Client: The target is the bacterial protein Plasmid stabilization system, and the starting binder is an antibody Fv with heavy (H:) and light (L:) chains.
Target sequence: MVIKYKPKFERELKTIFDFIAKDSLSRAREFRNELIAKIERTAQTPLICRKSINFDDESIRDLIFKSYVIPYAIENGAIYVLGIYKANEWQA
Starting binder: VH: QVQLQQSGAELVKPGASVKISCKASGVSSDDEPDNWVKQRPGKGLEWIGQIYAGNGKINYNGKFKGKATLTADKSSSTAYMQLSSLSSEDSAVYFCARSERILLLIIFAYWGQGTSVTVSS VL: DIQMTQTTSSLSASLGDRVTISCRASQDIGNDLNWYQQKPDGTVKLLIYYAYRLLSGVPSRFSGSGSGTDYSLTISNLEQEDIATYFCQQGLSEPLTFGGGTKLEIK

Folding the sequences together gives this model.
């Protein structure tokens, strides 16, 4: 499937990346690269992840990566990556 | 949609200066810089530097410090590059390019049409 | 500075061919690698970012691959409009640097 990253995801990823990079730029890059690889694997079987807890739309799924939740939507043969947040800190 | 329009070709003498312009349309953000890139025949592309029109911050490739001077006019959405003390090595096509970020990678998303500068005696 | 090397400066191929253009970085760039197309009229556009991601609107016959220091751009089923020069570019650190380019011609 085609993967599209929403601006909200990119802003939230930047915040997480910058936080990790204060300690180690290398670890921040690893985090980003591992996350992208996980999203790409998910795009091969997009319905395998659970329904999103924080969205009222069955087409929205949650990908779990480490302590983070990545909501994504499946629409018209594409996956839209909507955001990234820590499981205990997200507010709708 | 972003479009970058550069000033026309320049024929100049050695030792002179030239100033080329890059006018942006369809852009509302000052958060991303305007970049300048040199292309000599057979030499590929060289990044000269970038300018943030919003705060005036400039980063030069050290190779071009003293050769290139970047400025911007925020009110007209126009970036400028002045090349000084011109020599035959400065004969090239010069591009402006507006960068953006995707997955925290800086990309040159939009390119001007290029401005040819020919230095001849 | 990170040096980007495209050892093949010119390449000729026939319509419908599969061609591969190589790019090597002087150090690991972690897939922070972009590919640009420069048409014969001089216009430049981004094709691929992050080593393998096609920009929206780029034909699916273009693909990118590689990791670490070694990267490739592949064009399957070559078309007339693909006559261009192709540049790789690292986005990891300043100064931002480009490969020397690979000029693609149709026989």
């Amino acid at each position: 499937m085609v993967i599209k990253y929403k601006p909200k995801f990119e802003r939230e990823l930047k915040t997480i990346f910058d936080f990790i990079a204060k300690d180690s730029l290398s670890r921040a890059r690893e985090f980003r690269n591992e996350l992208i690889a996980k999203i790409e694997r998910t795009a091969q079987t997009p319905l395998i992840c659970r329904k999103s807890i924080n969205f009222d739309d069955e087409s929205i799924r949650d990908l779990i990566f480490k302590s983070y939740v990545i909501p994504y939507a499946i629409e018209n043969g594409a996956i839209y990556v909507l955001g990234i947040y820590k499981a205990n800190e997200w507010q709708a | 949609q972003v479009q970058l329009q550069q000033s026309g070709a320049e024929l100049v003498k050695p030792g002179a200066s030239v100033k080329i312009s890059c006018k942006a349309s369809g852009v509302s953000s000052d958060d991303e810089p305007d970049n300048w890139v040199k292309q000599r025949p057979g030499k590929g592309l060289e990044w000269i530097g970038q300018i943030y029109a919003g705060n005036g911050k400039i980063n030069y490739n050290g190779k071009f410090k003293g050769k290139a001077t970047l400025t911007a006019d925020k009110s007209s959405s126009t970036a400028y590059m002045q090349l000084s003390s011109l020599s035959s090595e400065d004969s090239a096509v010069y591009f402006c390019a507006r960068s953006e970020r995707i997955l925290l990678l800086i990309i040159f998303a939009y390119w001007g049409q290029g401005t040819s500068v020919t230095v001849s005696s | 500075d990170i040096q980007m090397t495209q050892t093949t400066s010119s390449l000729s191929a026939s319509l419908g061919d599969r061609v591969t253009i190589s790019c090597r970085a002087s150090q690991d760039i972690g897939n922070d690698l972009n590919w640009y197309q420069q048409k014969p009229d001089g216009t430049v556009k981004l094709l691929i970012y992050y080593a393998y991601r096609l920009l929206s609107g780029v034909p699916s016959r273009f693909s990118g691959s590689g990791s670490g220091t070694d990267y490739s751009l592949t064009i399957s089923n070559l078309e007339q409009e693909d006559i261009a020069t192709y540049f790789c570019q690292q986005g990891l650190s300043e100064p931002l640097t480009f490969g020397g380019g690979t000029k693609l011609e149709i026989k």
Structures and changes in binding alike are computed here; none has been measured.

Client: Counting residues straight along each chain, the first step makes two edits: H:Asp30→Thr in CDR-H1 and H:Leu105→Thr in CDR-H3. What do they do?

Consultant: Neither old residue has a steady contact with the target. Together the edits are predicted to be beneficial, so both enter the working design. H:Thr105 now grazes target Arg32, while H:Thr30 still touches nothing. Around them, H:Leu104 and L:Tyr50 come to rest against Arg32, and the backbone of H:Leu103 hydrogen-bonds to it. A small polar side chain probably sits more easily beside that charged arginine than leucine does, but the two edits can't be credited separately.

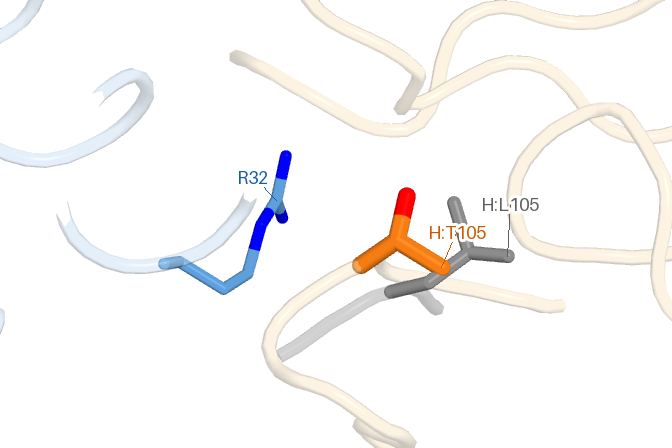
H:Leu105→Thr near target Arg32, with the old side chain in gray, the new one in orange and the target in blue. Each close-up shows one of several predicted models, with close polar atoms joined by dashes; only those that persist from model to model count as bonds in the text.

Client: Next, in CDR-L1: L:Ile29→Asn with L:Asn31→Ser?

Consultant: L:Ile29 makes slight contact with target Arg29, and L:Asn31 lies against target Asn33. The pair scores below the working design, which stays unchanged. L:Asn29 keeps its slight contact, whereas L:Ser31 touches Arg32 and Asn33 only lightly. Serine is shorter than asparagine, which may be why the packing thins out.

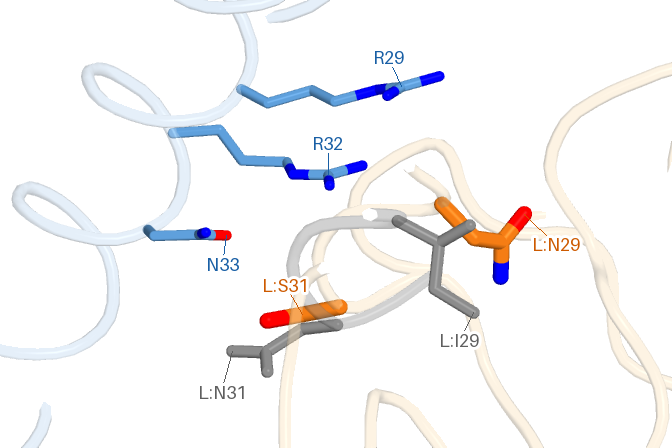
L:Asn31→Ser and L:Ile29→Asn, shown with target Arg29, Arg32 and Asn33.

Client: The third step makes four edits: H:Leu104→Met, H:Thr105→Asn, L:Asp32→Asn and L:Tyr50→His. How does that fare?

Consultant: In the working design, H:Leu104 covers target Leu13, Lys14, Phe17 and Arg32, and H:Thr105 grazes Arg32. L:Asp32 forms a salt bridge with Arg32. L:Tyr50, in CDR-L2, rests on Arg32 and Ile36 and hydrogen-bonds to Asn33. With all four replaced, the binder is predicted to bind far more weakly, and none is kept. The model gives no dependable placement, so new contacts can't be read. One plausible factor is that L:Asn32 lacks the negative charge that pairs with Arg32.

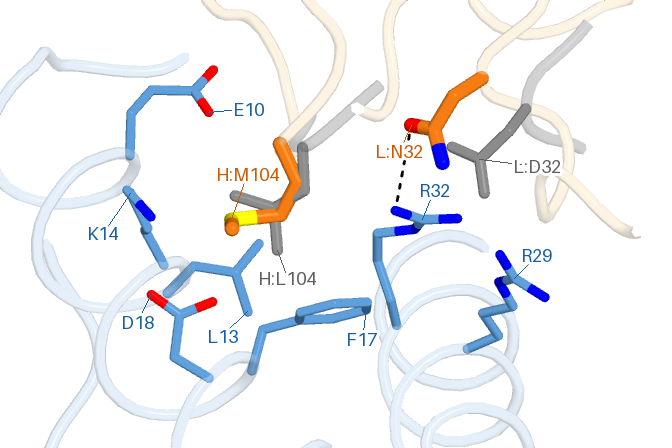
H:Leu104→Met and L:Asp32→Asn, with target Glu10, Leu13, Lys14, Phe17, Asp18, Arg29 and Arg32.

Client: What about a single edit at that first position, H:Leu104→Ala?

Consultant: It gives up a large side chain that reaches Leu13, Lys14, Phe17 and Arg32 on the target. Even so, predicted affinity rises by a large margin, and because the edit stands alone, the credit is its own. H:Ala104 joins the working design. It touches only Phe17, but H:Arg101 now lies along Lys14, despite the like charges, and forms a salt bridge with target Asp18. The salt bridge from L:Arg53 to target Glu40 disappears. The smaller side chain may leave room for the loop to settle differently.

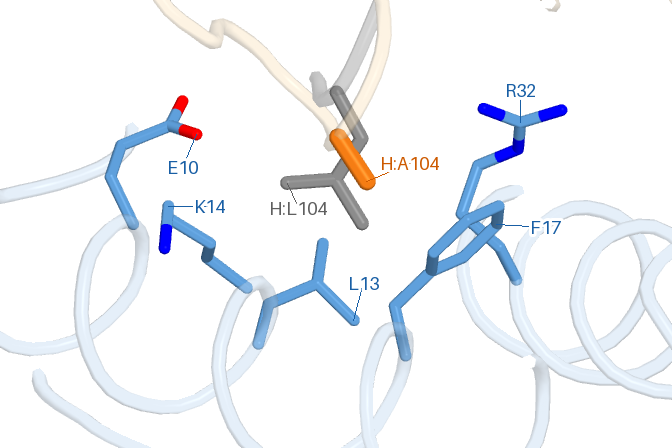
H:Leu104→Ala, with target Glu10, Leu13, Lys14, Phe17 and Arg32.

Client: Then H:Leu103→Gln together with L:Tyr52→Asp?

Consultant: H:Leu103 sits against target Tyr5 and Ile36, and its backbone hydrogen-bonds to Glu10 and Arg32. L:Tyr52, in CDR-L2, lies on Glu40 and hydrogen-bonds to it. The pair is predicted to be strongly deleterious, leaving the working design as it was. No reliable pose emerges. Both edits look unfavorable on chemistry: glutamine is polar where leucine met a greasy surface, and aspartate would bring a negative charge towards Glu40.

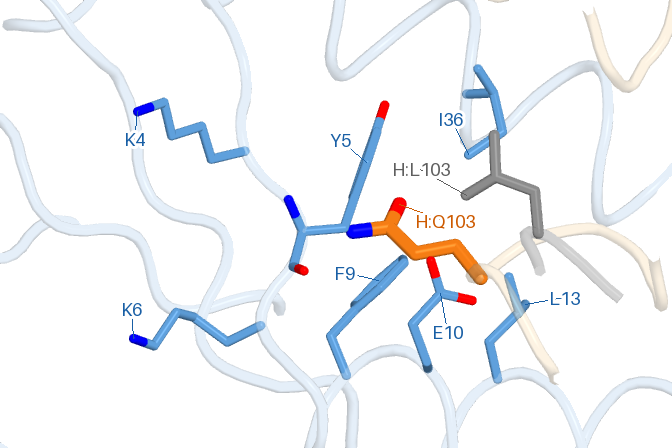
H:Leu103→Gln laid onto the earlier design's pose, with target Lys4, Tyr5, Lys6, Phe9, Glu10, Leu13 and Ile36.

Client: Two small changes in CDR-H3 now: H:Arg101→Lys and H:Ala104→Gly.

Consultant: H:Arg101 lies along target Lys14 and pairs with Asp18; H:Ala104 rests on Phe17. Small as they look, these edits score far below the working design, and neither is adopted. The predicted placement can't be trusted, so the contacts don't explain the drop. Lysine keeps the positive charge, but glycine has no side chain to offer Phe17, which may matter.

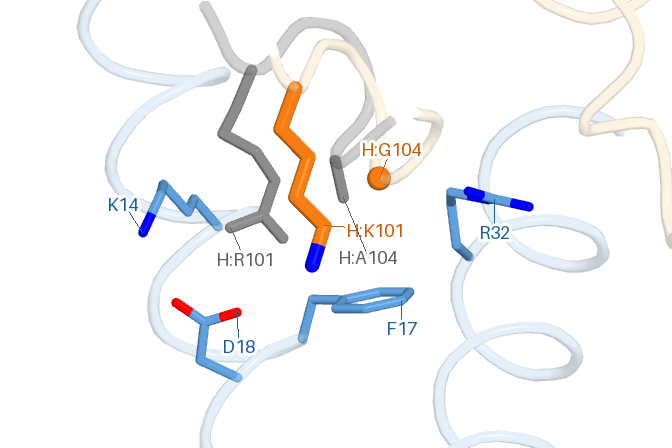
H:Arg101→Lys and H:Ala104→Gly, with target Lys14, Phe17, Asp18 and Arg32.

Client: The same two positions again, with two light-chain edits: H:Arg101→Asp, H:Ala104→Asn, L:Asp28→Pro and L:Tyr52→Phe?

Consultant: The heavy-chain pair still meets Lys14, Asp18 and Phe17 on the target. L:Asp28, in CDR-L1, holds target Arg29 through a salt bridge and a backbone hydrogen bond, and L:Tyr52 hydrogen-bonds to Glu40 while lying against it. Predicted affinity falls steeply, and all four edits are dropped. There is again no dependable pose to inspect. Phenylalanine has no hydroxyl with which to bond Glu40, a likely part of the cost, though the four can't be told apart.

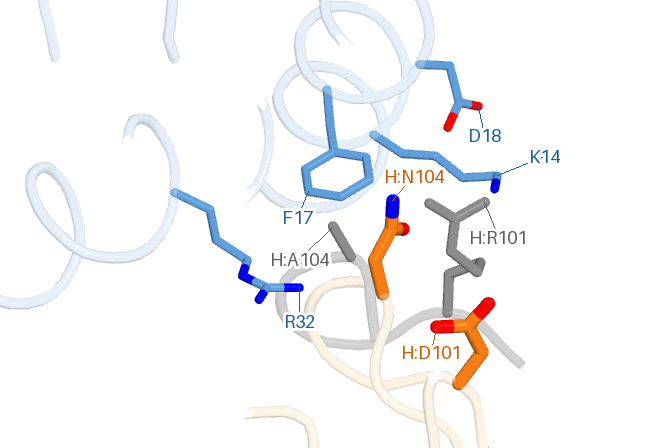
H:Ala104→Asn and H:Arg101→Asp, with target Lys14, Phe17, Asp18 and Arg32.

Client: And L:Gly30→Asp with L:Arg53→Gly?

Consultant: The backbone of L:Gly30 hydrogen-bonds to target Arg32 and Asn33. The side chain of L:Arg53 hydrogen-bonds to the backbone of target Ile3 and lies on Tyr5. This combination is predicted to bind far more weakly, so the working design keeps its glycine and arginine where they were. The new arrangement is too uncertain to describe. Glycine at L:53 has no side chain to replace arginine's contacts, which probably contributes.

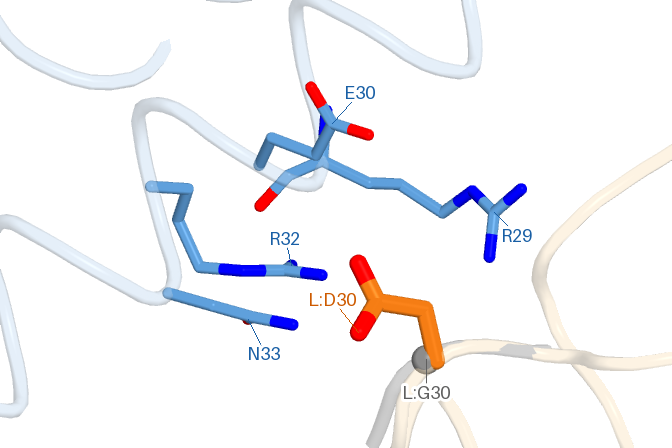
L:Gly30→Asp laid onto the earlier design's pose, with target Arg29, Glu30, Arg32 and Asn33.

Client: Now four heavy-chain edits: H:Ala53→Val in CDR-H2, plus H:Arg101→Ile, H:Ile106→Pro and H:Phe108→Leu in CDR-H3.

Consultant: Of these, only H:Arg101 has steady contacts, with target Lys14 and Asp18. As a set they are predicted to be deleterious, though not drastically, and the working design stands. H:Ile101 still covers Lys14 but can't pair with Asp18. H:Leu103 gains Phe9 and loses its backbone bond to Arg32; H:Ala104 gains Leu13 and a backbone bond to Arg32. L:Asp28 lets go of Arg29. With gains and losses this mixed, the contacts don't settle the reason.

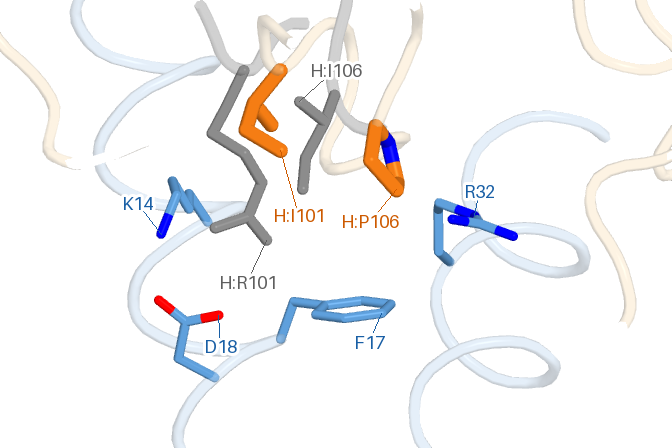
H:Arg101→Ile and H:Ile106→Pro, with target Lys14, Phe17, Asp18 and Arg32.

Client: What of H:Leu103→Ile alongside L:Leu92→Phe in CDR-L3?

Consultant: H:Leu103 contacts target Tyr5 and Ile36, with backbone bonds to Glu10 and Arg32; L:Leu92 lies on target Leu25 and Arg29. The two edits score far below the working design and are not kept. H:Ile103 holds on to everything except the bond to Arg32, which the backbone of H:Ala104 takes up. L:Phe92 keeps Arg29, adding a backbone hydrogen bond, but leaves Leu25, and L:Asp28 loses its hold on Arg29. Isoleucine is as greasy as leucine but differently shaped, so fit may be at issue; this step alone can't say which edit does the harm.

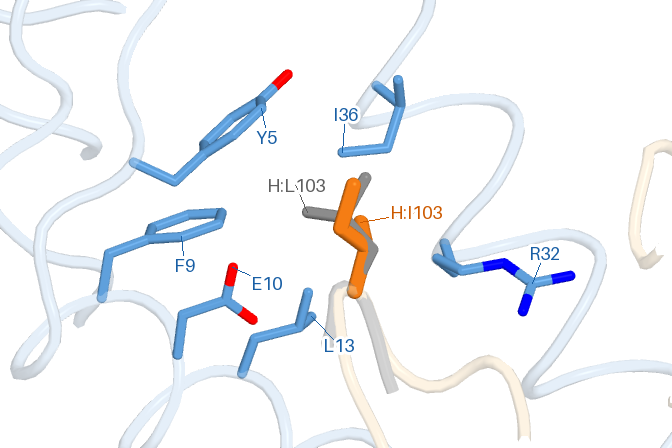
H:Leu103→Ile, with target Tyr5, Phe9, Glu10, Leu13, Arg32 and Ile36.

Client: Does a large aromatic work in the heavy-chain loop? The step is H:Ala104→Trp with L:Asp32→Tyr.

Consultant: H:Ala104 rests on target Phe17, and L:Asp32 makes its salt bridge with Arg32. With both replaced, the prediction is strongly deleterious, and the working design is untouched. No trustworthy contacts come out of the model. Tryptophan is much bulkier than alanine, and tyrosine lacks aspartate's negative charge, so either edit could plausibly hurt.

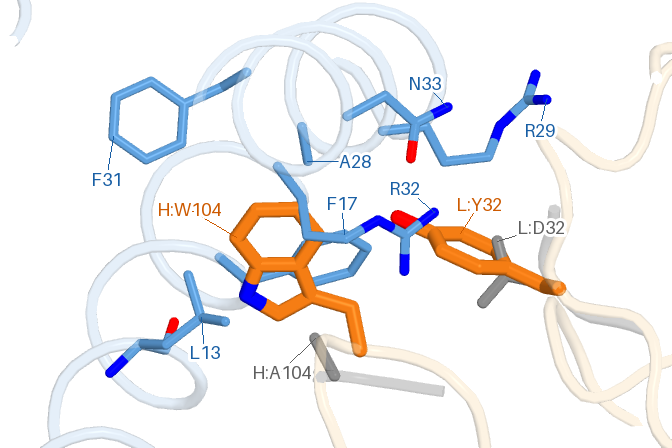
H:Ala104→Trp and L:Asp32→Tyr laid onto the earlier design's pose, with target Leu13, Phe17, Ala28, Arg29, Phe31, Arg32 and Asn33.

Client: And L:Leu92→Phe by itself?

Consultant: The old leucine covers target Leu25 and Arg29. On its own the edit is predicted to be neutral, and leucine stays in the working design. L:Phe92 covers the same two residues, although L:Asp28 loses its salt bridge with Arg29. Both side chains are large and nonpolar, which may be why they are interchangeable here. The result also casts suspicion on H:Leu103→Ile as the damaging half of the earlier pair.

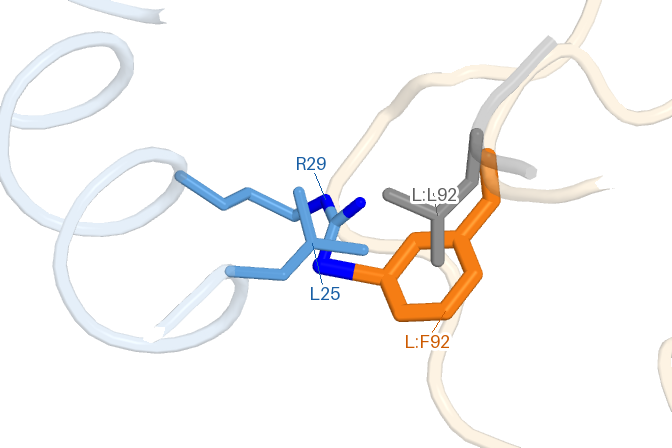
L:Leu92→Phe, with target Leu25 and Arg29.

Client: Four light-chain edits next: L:Gly30→Ser, L:Asp32→Glu, L:Tyr52→Arg and L:Arg53→Gln.

Consultant: The old residues bond to Arg32 and Asn33 (L:Gly30), Arg32 (L:Asp32), Glu40 (L:Tyr52) and the Ile3 backbone (L:Arg53, which also lies on Tyr5). The set is predicted to bind more weakly, and nothing is carried forward. L:Glu32 pairs with both Arg29 and Arg32, and L:Arg52 forms a salt bridge with Glu40. L:Gln53, however, hydrogen-bonds to Glu40 and gives up Ile3 and Tyr5. That loss may outweigh the new charge pairs, though four edits together leave the blame open.

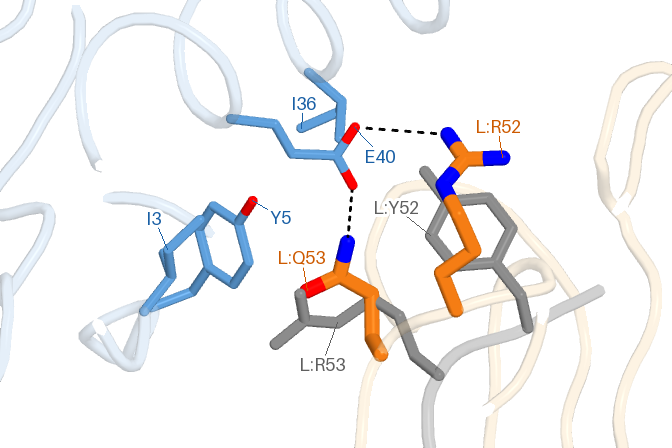
L:Arg53→Gln and L:Tyr52→Arg, with target Ile3, Tyr5, Ile36 and Glu40.

Client: Now a mixed step: H:Arg101→Trp, H:Ile102→Arg, L:Gly30→Ser and L:Leu92→Tyr.

Consultant: H:Arg101 touches target Lys14 and Asp18, H:Ile102 grazes Glu10, L:Gly30 bonds through its backbone to Arg32 and Asn33, and L:Leu92 covers Leu25 and Arg29. This combination scores above the working design, and all four edits are adopted. H:Trp101 lies on Lys14 without the Asp18 salt bridge, and H:Arg102 still only grazes Glu10. L:Ser30 reaches Arg29, Arg32 and Asn33; L:Tyr92 rests on Arg29 and bonds to it through its backbone. L:Asp28 releases Arg29, but L:Asp32 now pairs with it. Aromatic rings often sit well against positively charged side chains, a possible reason, though no single edit can claim the gain.

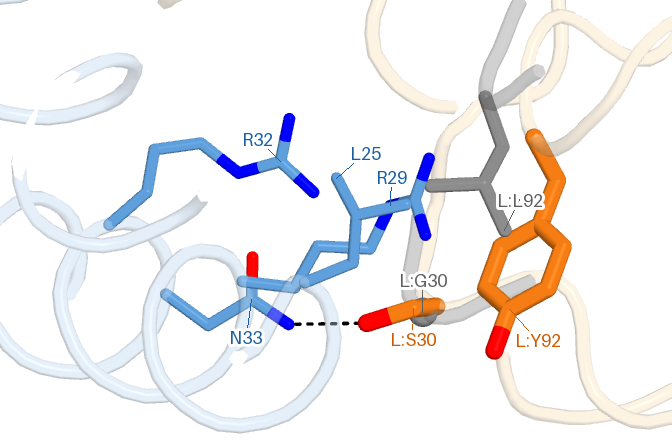
L:Gly30→Ser and L:Leu92→Tyr, with target Leu25, Arg29, Arg32 and Asn33.

Client: From there, H:Arg102→Ile and L:Tyr52→Arg?

Consultant: H:Arg102 only grazes target Glu10, while L:Tyr52 lies on Glu40 and hydrogen-bonds to it. Predicted affinity falls, so the working design keeps both residues. H:Ile102 touches Glu10 just as lightly, and L:Arg52 forms a salt bridge with Glu40 but loses tyrosine's packing. Opposite charge alone may not make up for the lost ring, though the edits were not separated.

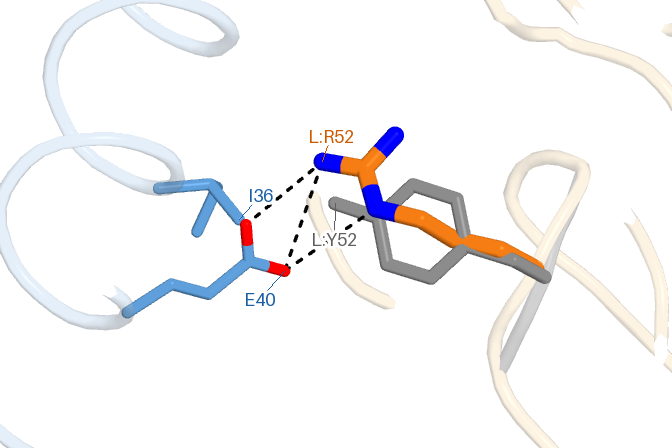
L:Tyr52→Arg, with target Ile36 and Glu40.

Client: And H:Leu103→Val, L:Tyr50→Arg, L:Gly91→Asp and L:Tyr92→Phe?

Consultant: H:Leu103 and L:Tyr50 hold the center, touching Tyr5, Glu10, Arg32, Asn33 and Ile36 on the target between them. L:Gly91 grazes Arg29, and L:Tyr92 lies on it. The four edits are predicted to be strongly deleterious, and the working design remains. The model offers no dependable pose. L:Arg50 would put a positive charge near target Arg32, a probable source of repulsion.

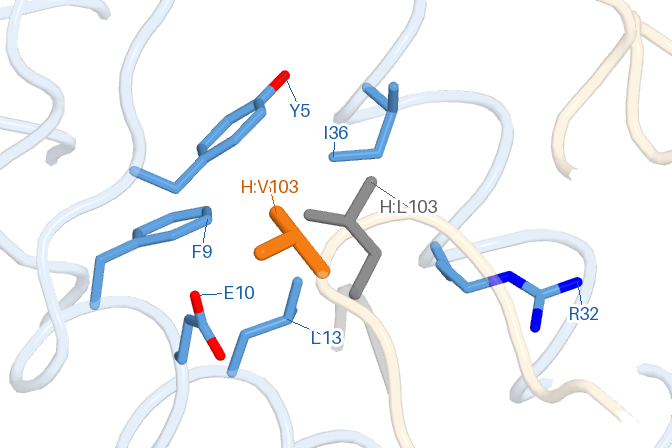
H:Leu103→Val, with target Tyr5, Phe9, Glu10, Leu13, Arg32 and Ile36.

Client: So which design comes out on top?

Consultant: The one carrying H:Asp30→Thr, H:Leu105→Thr, H:Leu104→Ala, H:Arg101→Trp, H:Ile102→Arg, L:Gly30→Ser and L:Leu92→Tyr. It is predicted to bind far more tightly than the starting binder.
Best design: VH: QVQLQQSGAELVKPGASVKISCKASGVSSTDEPDNWVKQRPGKGLEWIGQIYAGNGKINYNGKFKGKATLTADKSSSTAYMQLSSLSSEDSAVYFCARSEWRLATIIFAYWGQGTSVTVSS VL: DIQMTQTTSSLSASLGDRVTISCRASQDISNDLNWYQQKPDGTVKLLIYYAYRLLSGVPSRFSGSGSGTDYSLTISNLEQEDIATYFCQQGYSEPLTFGGGTKLEIK

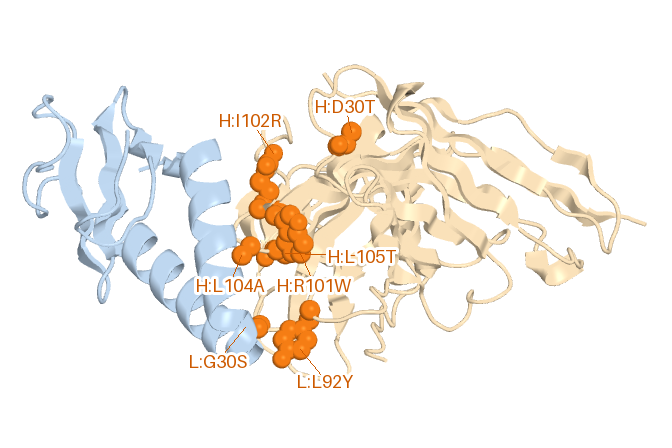
The whole final complex, with the target in pale blue, the binder in pale orange and the side chains that differ from the start as orange spheres.

Client: What, then, does this target want from a binder?

Consultant: The predictions favor leucine at H:103, against target Tyr5 and Ile36; glutamine, isoleucine and valine all appear only in steps that score far lower. At H:104 they favor something small and nonpolar facing Phe17. Alanine's gain over leucine is the clearest single result, while methionine, glycine, asparagine and tryptophan all fall in losing combinations. At H:101, tryptophan over Lys14 belongs to the best design, though its own share is unknown.

On the light chain, target Arg29 and Arg32 call for negative charge and aromatic rings: aspartate at L:32, tyrosine at L:50 and, less certainly, tyrosine at L:92, where leucine and phenylalanine score alike. Tyrosine at L:52 suits Glu40 better than any replacement tried, and arginine at L:53 serves Ile3 and Tyr5. Serine at L:30 appears in both a winning and a losing step, so its value is open.

What to avoid, on these predictions, is bulk or polarity at H:104, a reshaped or polar side chain at H:103, added positive charge beside Arg32, and loss of the aspartate at L:32. Most of these warnings come from edits made together, so they are leanings rather than proofs.